The target was a lipocalin-like protein from Larkinella.

Target sequence: MKKVLLFLFVLIAFAACKKDNNDPQPDEKPVATPAEKVAGTYKLSSFHFIEGANEVELPTLPLVEGGKTVASGTAKMTKKSDGKVGLDLSLFIEGEGNVSLLEDQVIEVREVGSNFGLYVDGQRIGDADGGFIIFNISEKDPDTGEELKLAFNAKK

Starting nanobody, numbered sequentially along its chain: QVQLQESGGGLVQAGGSLRLSCATSTHISNLQGLAWFRQAPGKEREFVAVLKWLWDTPDYANSVKNRFTISRDNAKNTVYLQMNSLKPEDTAVYYCAALKNILSFRRGSSYKNWGQGTQVTVSS

Predicted complex (target, then binder):
Amino acid sequence: MKKVLLFLFVLIAFAACKKDNNDPQPDEKPVATPAEKVAGTYKLSSFHFIEGANEVELPTLPLVEGGKTVASGTAKMTKKSDGKVGLDLSLFIEGEGNVSLLEDQVIEVREVGSNFGLYVDGQRIGDADGGFIIFNISEKDPDTGEELKLAFNAKK
Amino acid sequence: QVQLQESGGGLVQAGGSLRLSCATSTHISNLQGLAWFRQAPGKEREFVAVLKWLWDTPDYANSVKNRFTISRDNAKNTVYLQMNSLKPEDTAVYYCAALKNILSFRRGSSYKNWGQGTQVTVSS
């Protein structure tokens, strides 16, 4: 975490290295929370969805044919609390229109080194740095063994 | 926004059949899917069936598989739950709800716009 330590040294280097009577009040300089750093609207650069035998794979997005966007996607992360965001995930597909896949899906955001881990129900399902998202969750139905996978990469 | 209204509940003898309806206030093509959940007295609400729009894919709880069938009629903005070979254990209030998160479709937290419910009572 050298960047964070250097940032902290820059912030306090002009104020002094030791306690004094003029220490700034806590919270005078707001520090962006993990949720605030990850929040924003991201454009999908890839998408992969599997449900049993059915599959949609879009290895590159947006998909453009003849100068016209025929497929694209959006991931919007909205702060819910300091360590949580709601994820709205949608695709645009020519002929189908807009398809919403997730609406306010709660994602826990935790610092991991210089980046952020993304968690659902305590399981790490992705990574983010505030400028890009890697998201990949997959499950198997415990009764049928059928695969359910939702994966995307996205950037601002 | 989306309003869901269940109907078709009632009293039926074991082995009988009943069809529930869930009517929507909007075109059902604007949704990701519709599901039925049920809650018996003193028990937690449990998943029964979902119809997901992307591939028109039904999924069922094991306890109702092969006895219940979920279907839709787009012209009527309605989803149906055909319940056959009913058992006393099927007695519950049945709720419909709109799917909002496709990954955890068996969890109630992946649903919104819950209806008011319709009572199904199966006598032995």
């Amino acid at each position: 975490m050298k960047k964070v330590l250097l940032f902290l040294f820059v912030l306090i280097a002009f104020a002094a290295c030791k306690k004094d009577n003029n220490d700034p009040q806590p919270d005078e300089k707001p520090v962006a929370t993990p949720a605030e750093k990850v929040a924003g609207t991201y454009k999908l650069s890839s998408f992969h969805f599997i449900e049993g035998a059915n599959e949609v794979e879009l290895p590159t997005l947006p998909l453009v044919e003849g100068g016209k966007t025929v497929a694209s996607g959006t991931a919007k992360m909205t702060k819910k609390s300091d360590g949580k965001v709601g994820l709205d995930l949608s695709l645009f597909i020519e002929g189908e229109g807009n398809v919403s896949l997730l609406e306010d899906q709660v994602i826990e955001v935790r610092e991991v080194g210089s980046n952020f881990g993304l968690y659902v129900d305590g399981q790490r399902i992705g990574d983010a740095d505030g400028g890009f998202i890697i998201f990949n969750i997959s499950e198997k139905d415990p009764d049928t063994g059928e695969e359910l996978k939702l994966a995307f990469n996205a950037k601002k | 926004q989306v309003q869901l209204q269940e109907s078709g509940g009632g009293l039926v003898q074991a082995g009988g059949s009943l069809r529930l309806s869930c009517a929507t206030s909007t075109h059902i093509s604007n949704l990701q899917g519709l599901a039925w959940f049920r809650q018996a007295p003193g028990k937690e609400r449990e998943f029964v069936a979902v119809l997901k729009w992307l591939w028109d894919t039904p999924d069922y709880a094991n306890s109702v598989k092969n006895r219940f069938t979920i279907s839709r009629d787009n012209a009527k903005n309605t989803v149906y739950l055909q319940m056959n070979s009913l058992k006393p254990e099927d007695t519950a209030v049945y709720y419909c709800a709109a799917l909002k998160n496709i990954l955890s479709f068996r969890r109630g937290s992946s649903y919104k716009n819950w209806g008011q419910g319709t009572q199904v009572t199966v006598s032995s």

Every structure and every effect of a sequence change described here was computed rather than measured.

Binding was evaluated for p.Ile28Leu, which was predicted neither to help nor to hurt. Binder position 28, in CDR1, made no lasting contact with the target as either isoleucine or leucine, so exchanging these similar hydrophobic residues probably changed little. The starting nanobody remained the current lead.

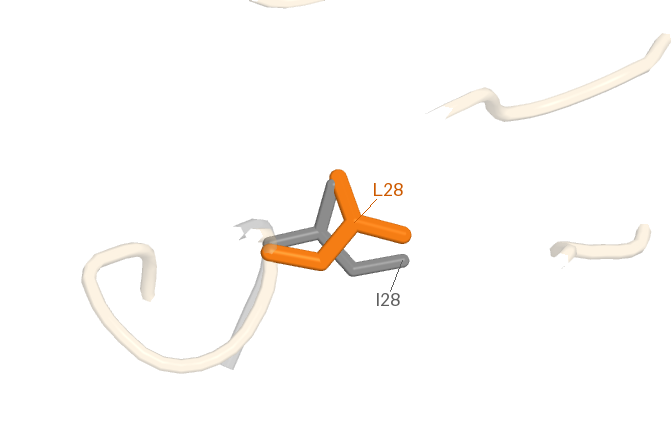
The p.Ile28Leu replacement, with the old side chain gray and the new one orange; target residues, blue in close-ups, are too distant to appear here. These views use one predicted model apiece and draw its polar contacts as dashes; a bond that most other predictions lack is treated as absent in the text.

The p.Trp55Asn/p.Phe105Tyr/p.Lys112Asp mutant was built from the current lead and was predicted to be a far weaker binder. In CDR2, Trp55 had rested against target Phe49, Glu51, Asn54, Glu55 and Val56. In CDR3, Phe105 had grazed target Leu148, and Lys112 had formed a salt bridge with target Glu103. The mutant could not be placed reliably on the target. Losing a broad ring and putting an acid near a glutamate were both plausible costs, but they could not be separated.

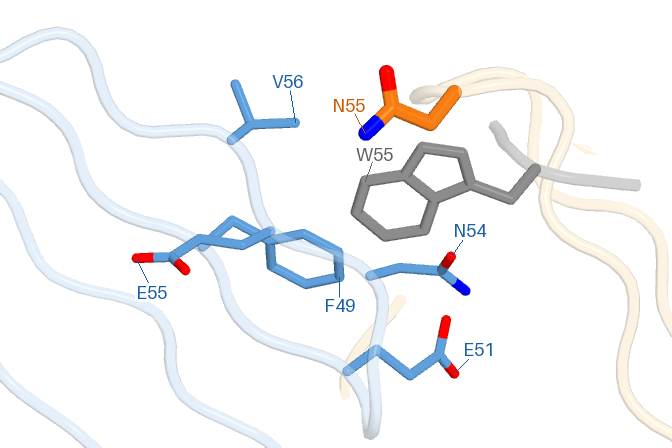
The p.Trp55Asn replacement with target Phe49, Glu51, Asn54, Glu55 and Val56.

For predicted binding, p.Leu54Ile/p.Asn101Gln/p.Arg107Gln was strongly detrimental. The nanobody shifted, and its CDR2 residue 54 moved from target Phe49 to Val99. In CDR3, Asn101 had touched target Leu102 and Gln105 and hydrogen-bonded to the backbone of Glu103; the longer glutamine kept only the Leu102 contact. Uncharged Gln107 lost the salt bridge that arginine had made with target Asp121. Any of these changes could have contributed.

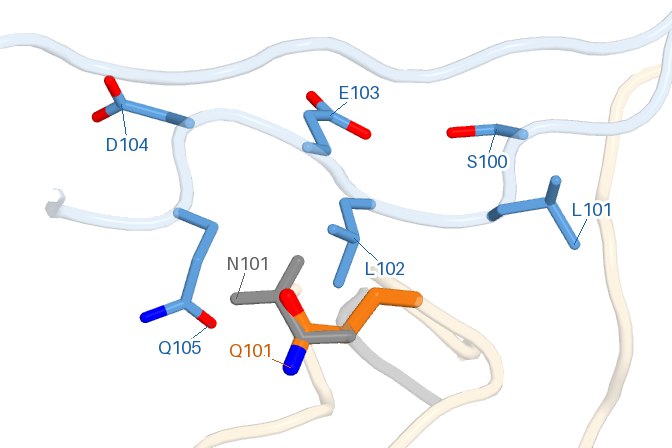
The p.Asn101Gln replacement beside the target strand from Ser100 to Gln105.

Binding was evaluated for p.Ile102Phe/p.Leu103Val/p.Arg106Tyr, which hurt it severely in the prediction. Within CDR3, Phe102 preserved isoleucine's contacts with target Phe49 and Leu101, including a backbone hydrogen bond to the latter. Binder Leu103, however, had covered a hydrophobic patch of target Leu102, Phe135, Ile137, Leu148 and Leu150, of which the shorter valine reached only Ile137 and Leu150. Tyr106 gave up a salt bridge with target Asp141 and merely brushed Pro142, and the nanobody changed position. Thinner packing and the lost charge pair were likely contributors.

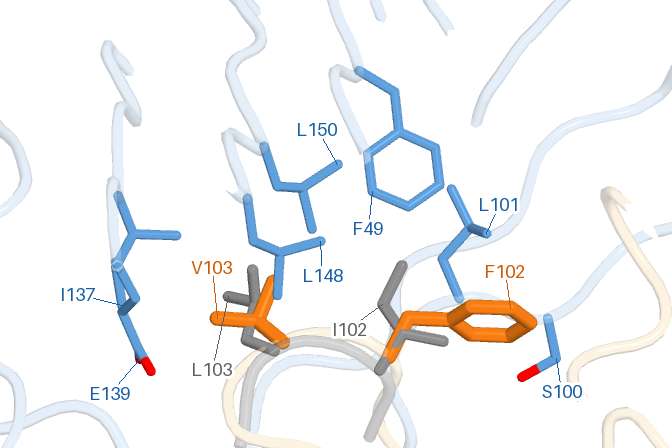
The p.Ile102Phe/p.Leu103Val replacements with target Phe49, Leu101, Ile137, Leu148 and Leu150.

The p.Leu103Ile mutant, made from the current lead, was the stronger predicted binder. Isoleucine kept contact with target Leu102, Ile137 and Leu150, left Phe135 and Leu148, and reached Gln105. Elsewhere, binder Thr57 gained a hydrogen bond to target Glu51, and binder Ile102 settled against target Leu150. Isoleucine has leucine's size but branches closer to the backbone, which may have let the loop sit better on the patch. This mutant became the current lead.

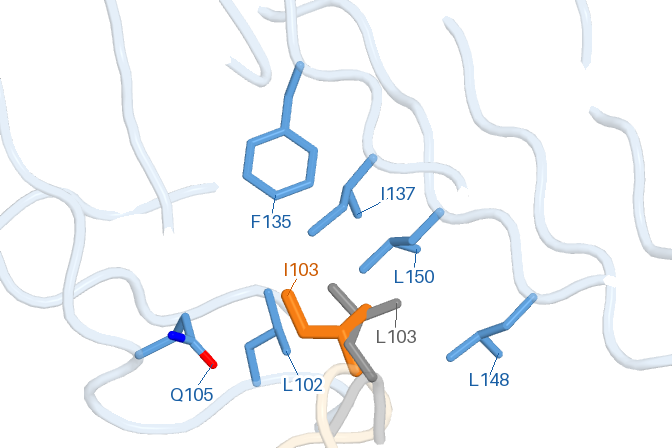
The p.Leu103Ile replacement with target Leu102, Gln105, Phe135, Ile137, Leu148 and Leu150.

For modelled binding, p.Trp53Leu was beneficial. Neither residue at this CDR2 position touched the target consistently, and the only contact change was that binder Gln32 stopped packing against target Ser100. The contacts therefore did not explain the gain. Leu53 was carried forward alongside Ile103.

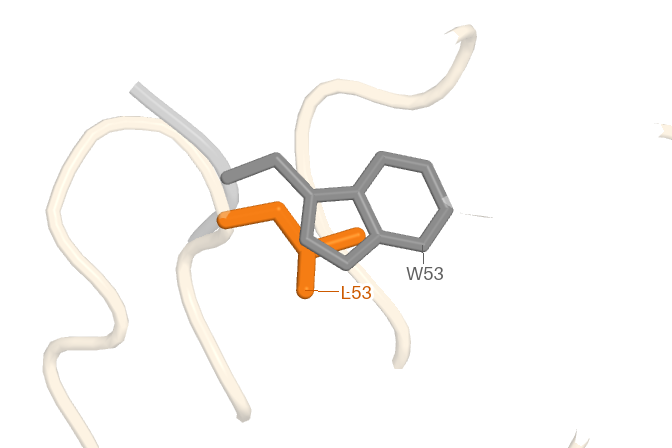
The p.Trp53Leu replacement, with no target residue near enough to be drawn.

Binding was evaluated for p.Thr57Gly/p.Asn101Arg/p.Ile102Leu, which was predicted to hurt it greatly. No dependable arrangement of the complex emerged, so only the old contacts offered clues. Glycine lacked the hydroxyl with which binder Thr57 could bond to target Glu51. Arginine was much longer than Asn101, which in the current lead hydrogen-bonded to target Gln105 and the Glu103 backbone. Leucine altered the branching of a side chain that had fitted against target Phe49, Leu101 and Leu150.

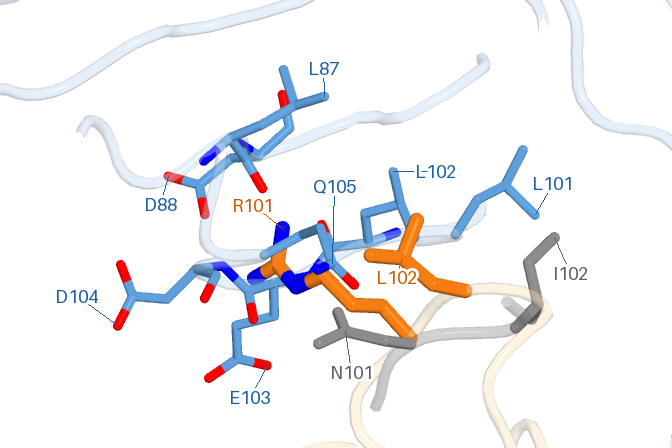
The p.Asn101Arg/p.Ile102Leu replacements laid onto the earlier design's pose, with target Leu87, Asp88 and Leu101 to Gln105.

The p.Trp55Ile mutant was derived from the current lead and was expected to bind far more weakly. Isoleucine retained contact with target Glu51 and Asn54 but lost Phe49, Glu55 and Val56. Its CDR2 neighbours also lost their hold: Leu54 left target Phe49, and Thr57 no longer bonded to target Glu51. Hydrophobicity alone thus seemed insufficient at binder position 55, where a flat ring could span more of the target's strands.

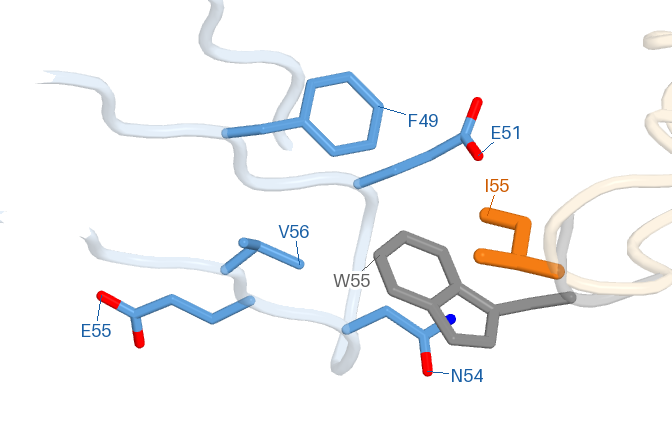
The p.Trp55Ile replacement with target Phe49, Glu51 and Asn54 to Val56.

For computed binding, p.Trp55Gln/p.Thr57His/p.Ile102Thr was highly detrimental. Binder Gln55 only skimmed the surface that tryptophan had covered, and His57 hydrogen-bonded to target Glu146 in place of Glu51. Binder Thr102 kept target Phe49 and the backbone bond to Leu101, but lost the packing against Leu101 and Leu150. Binder Leu54 also came away from target Phe49. Smaller polar side chains at positions 55 and 102 probably covered the nonpolar surfaces poorly, although no single replacement could be blamed.

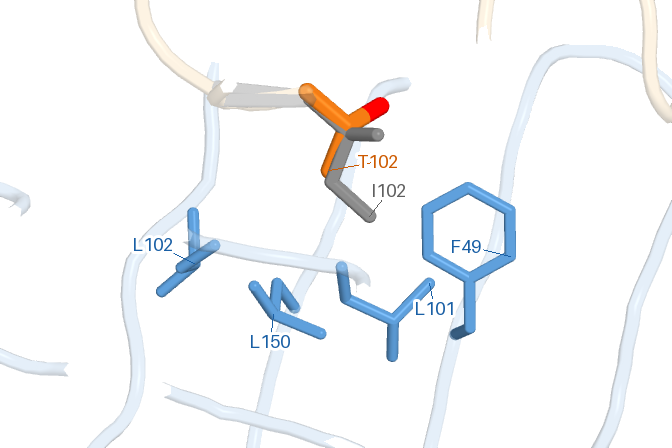
The p.Ile102Thr replacement with target Phe49, Leu101, Leu102 and Leu150.

Binding was evaluated for p.Leu54Phe/p.Asn101Lys/p.Lys112Tyr, which sharply lowered its predicted strength. The mutant's position on the target was uncertain. It had a bulkier residue where Leu54 had met target Phe49, a long cation where Asn101 had bonded to target Glu103 and Gln105, and no charge where Lys112 had paired with target Glu103. A weakened grip on that target strand was one reasonable reading.

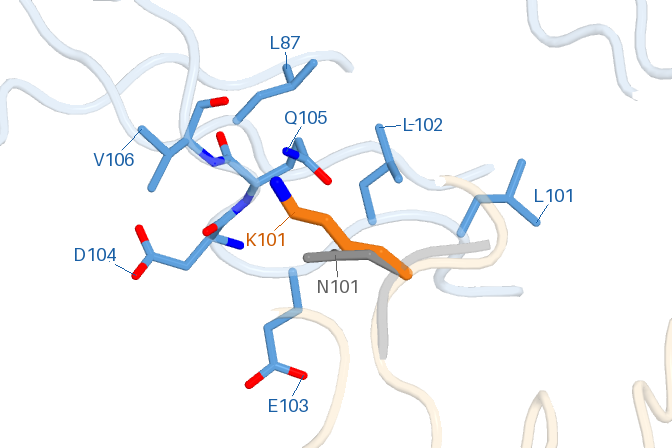
The p.Asn101Lys replacement laid onto the earlier design's pose, with target Leu87 and Leu101 to Val106.

The p.Leu54Lys mutant was built from the current lead and was predicted to be neither stronger nor weaker. Leucine's packing against target Phe49 gave way to a glancing contact between lysine and target Val56. The leucine contact therefore appeared dispensable, perhaps because binder Trp55 and Ile102 still covered Phe49. The current lead kept Leu54.

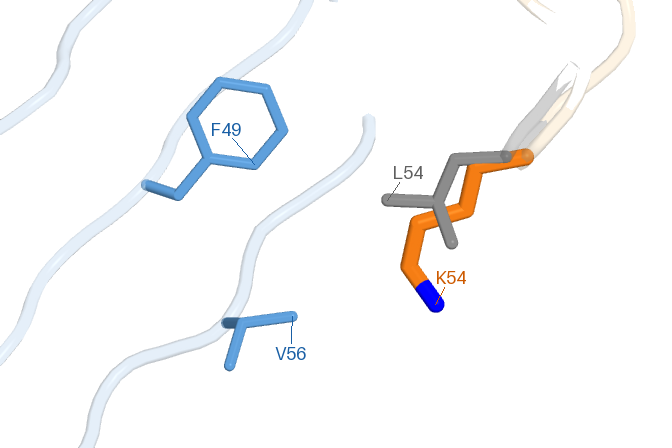
The p.Leu54Lys replacement with target Phe49 and Val56.

For predicted binding to the target, p.Ile102Val/p.Ser104Gly/p.Arg107Lys was beneficial. In CDR3, Val102 no longer reached target Leu150 but kept Phe49, Leu101 and the backbone hydrogen bond. Ser104 had lightly touched target Val120 and Asp121, whereas glycine made no persistent contact. Lys107 preserved the salt bridge to target Asp121 without arginine's additional packing, and binder Gln32 regained its packing against target Ser100. Smaller residues may have eased the loop's fit while conserving its chemistry, but their separate effects were unknown. All three entered the current lead.

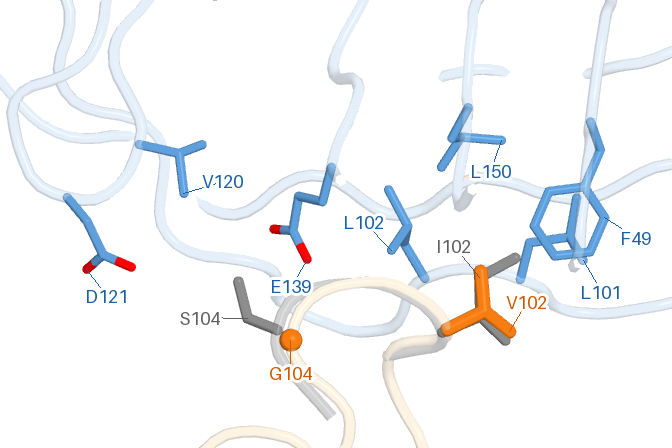
The p.Ile102Val/p.Ser104Gly replacements with target Phe49, Leu101, Val120, Asp121 and Leu150.

Binding was evaluated for p.Lys52Met, which was computed to hurt it badly. Both side chains at this CDR2 position lay against target Glu51. However, binder Thr57 switched its hydrogen bond from target Glu51 to Asn54, and binder Lys100 lost a hydrogen bond to the backbone of target Glu103. Methionine resembles lysine in shape but is uncharged, so positive charge probably mattered near this acidic surface, even though Lys52 formed no salt bridge in the current lead.

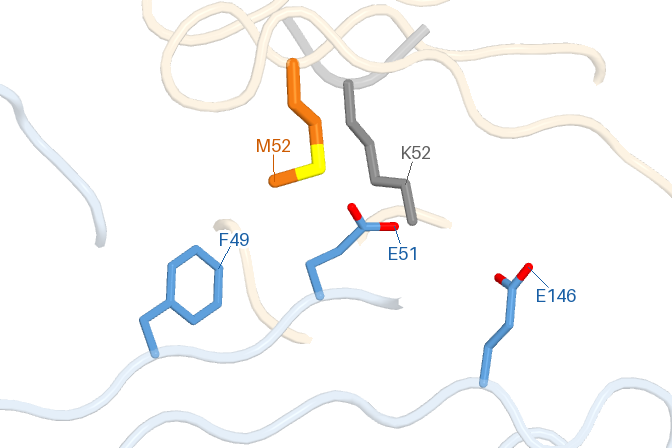
The p.Lys52Met replacement with target Phe49, Glu51 and Glu146.

The p.Lys100Asn/p.Phe105Arg/p.Lys112Thr mutant, built from the current lead, was by far the weaker predicted binder. Arg105 exchanged phenylalanine's packing against target Leu148 for salt bridges with target Glu51 and Glu146. Meanwhile, Asn100 kept only the backbone-to-backbone bond with target Glu103, and Thr112 lost both the salt bridge and the packing there. Binder Gln32 lost its packing and Thr57 its hydrogen bond as well. The new charge pairs evidently did not make up for the combined losses.

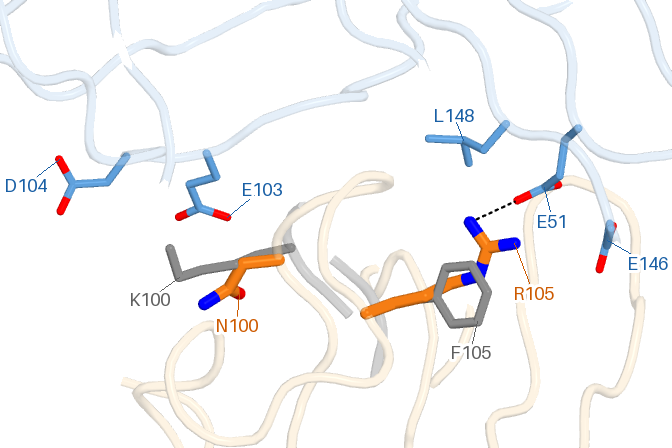
The p.Lys100Asn/p.Phe105Arg replacements with target Glu51, Glu103, Asp104, Glu146 and Leu148.

For modelled binding, p.Trp55His was detrimental. Of tryptophan's partners on the target, histidine retained only Asn54, and the bond from binder Thr57 to target Glu51 disappeared. A ring alone was apparently not enough: this one was probably too small and polar to cover target Phe49 and Val56.

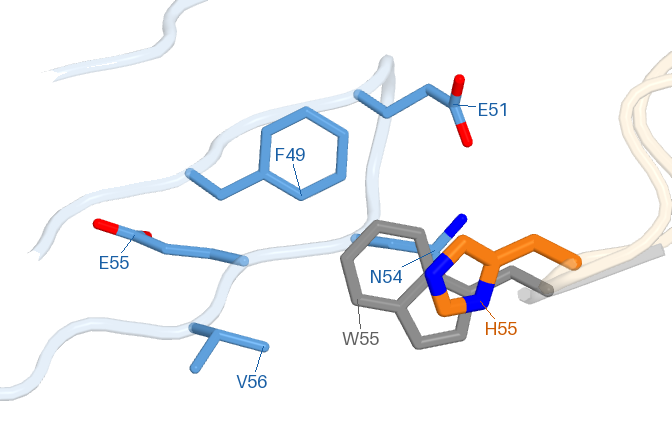
The p.Trp55His replacement with target Phe49, Glu51 and Asn54 to Val56.

Binding was evaluated for p.Trp55His/p.Asn101Trp/p.Arg106Ile, which was predicted to weaken it greatly. No trustworthy pose was found. His55 had already been unfavorable alone, and the larger loss here suggested a further cost from the other replacements. Tryptophan may have crowded the target strand to which Asn101 had bonded, while isoleucine could not reproduce the salt bridge from Arg106 to target Asp141.

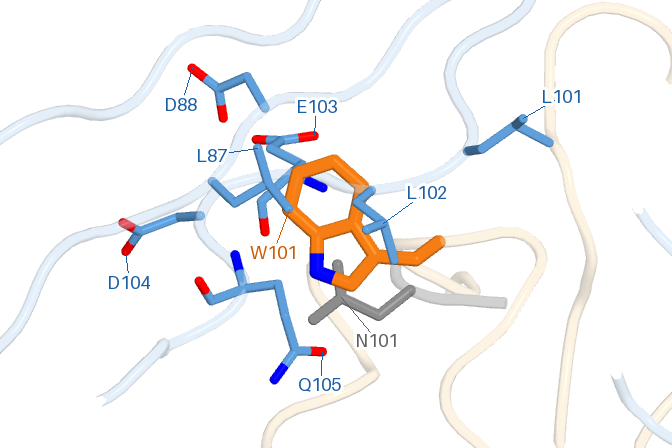
The p.Asn101Trp replacement laid onto the earlier design's pose, with target Leu87, Asp88 and Leu101 to Gln105.

The p.Trp55Phe mutant was made from the current lead and was expected to bind about equally well. Phenylalanine kept target Phe49, Glu51, Asn54 and Val56, losing only Glu55. Unlike isoleucine and histidine, it still reached the hydrophobic residues of this patch, supporting the inference that a broad, largely nonpolar ring was what mattered. The current lead retained Trp55.

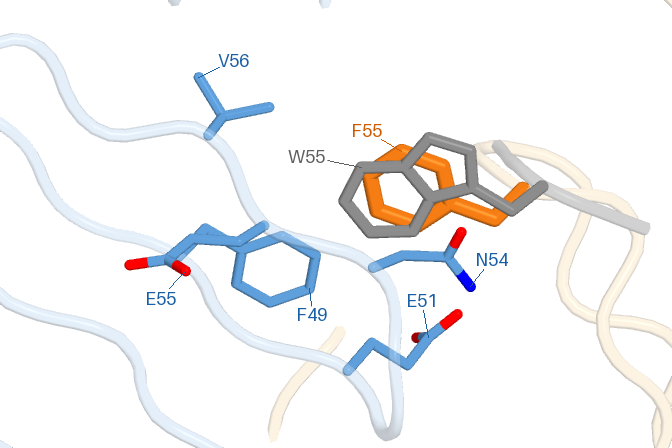
The p.Trp55Phe replacement with target Phe49, Glu51 and Asn54 to Val56.

The best design overall carried p.Trp53Leu/p.Ile102Val/p.Leu103Ile/p.Ser104Gly/p.Arg107Lys. It was predicted to bind far better than the starting nanobody, and its interface was modelled with confidence.

Final sequence: QVQLQESGGGLVQAGGSLRLSCATSTHISNLQGLAWFRQAPGKEREFVAVLKLLWDTPDYANSVKNRFTISRDNAKNTVYLQMNSLKPEDTAVYYCAALKNVIGFRKGSSYKNWGQGTQVTVSS

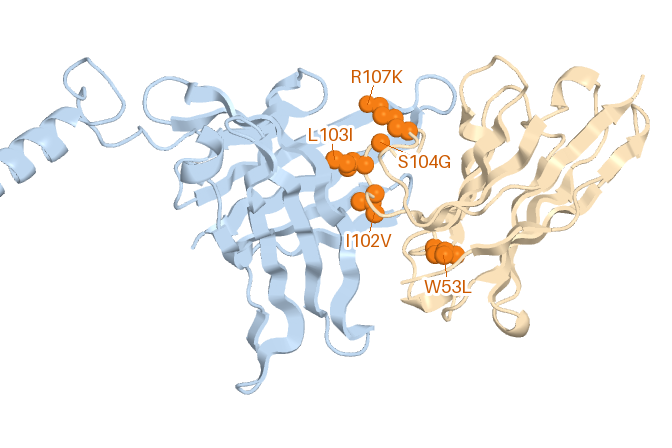
The whole final complex, with the target pale blue, the binder pale orange and the side chains that differ from the start as orange spheres.

Against this target, the predictions favored a CDR3 that paired with a target strand, through backbone bonds from binder residues 100 and 102 to target Glu103 and Leu101. Between them, compact, polar Asn101 supplied further hydrogen bonds. Branched aliphatic side chains suited the neighbouring hydrophobic surface: valine or isoleucine at binder position 102, and isoleucine at 103. In CDR2, the predictions favored tryptophan or phenylalanine at 55 and, for no visible reason, leucine over tryptophan at 53, while position 54 tolerated lysine. The hydrogen bond from binder Thr57 to target Glu51 appeared with one predicted gain and vanished in several losses.

Around this core, the favored designs met the target's acids with positive side chains: binder Lys52 at target Glu51, Lys100 and Lys112 at Glu103, Arg106 at Asp141, and lysine or arginine at 107 facing Asp121. The clearest things to avoid were a nonaromatic or small polar side chain at binder position 55 and loss of the lysine at 52. Enlarging Asn101 and removing the positive charges of CDR3 also accompanied large predicted losses, although those warnings rested only on mutants with several replacements.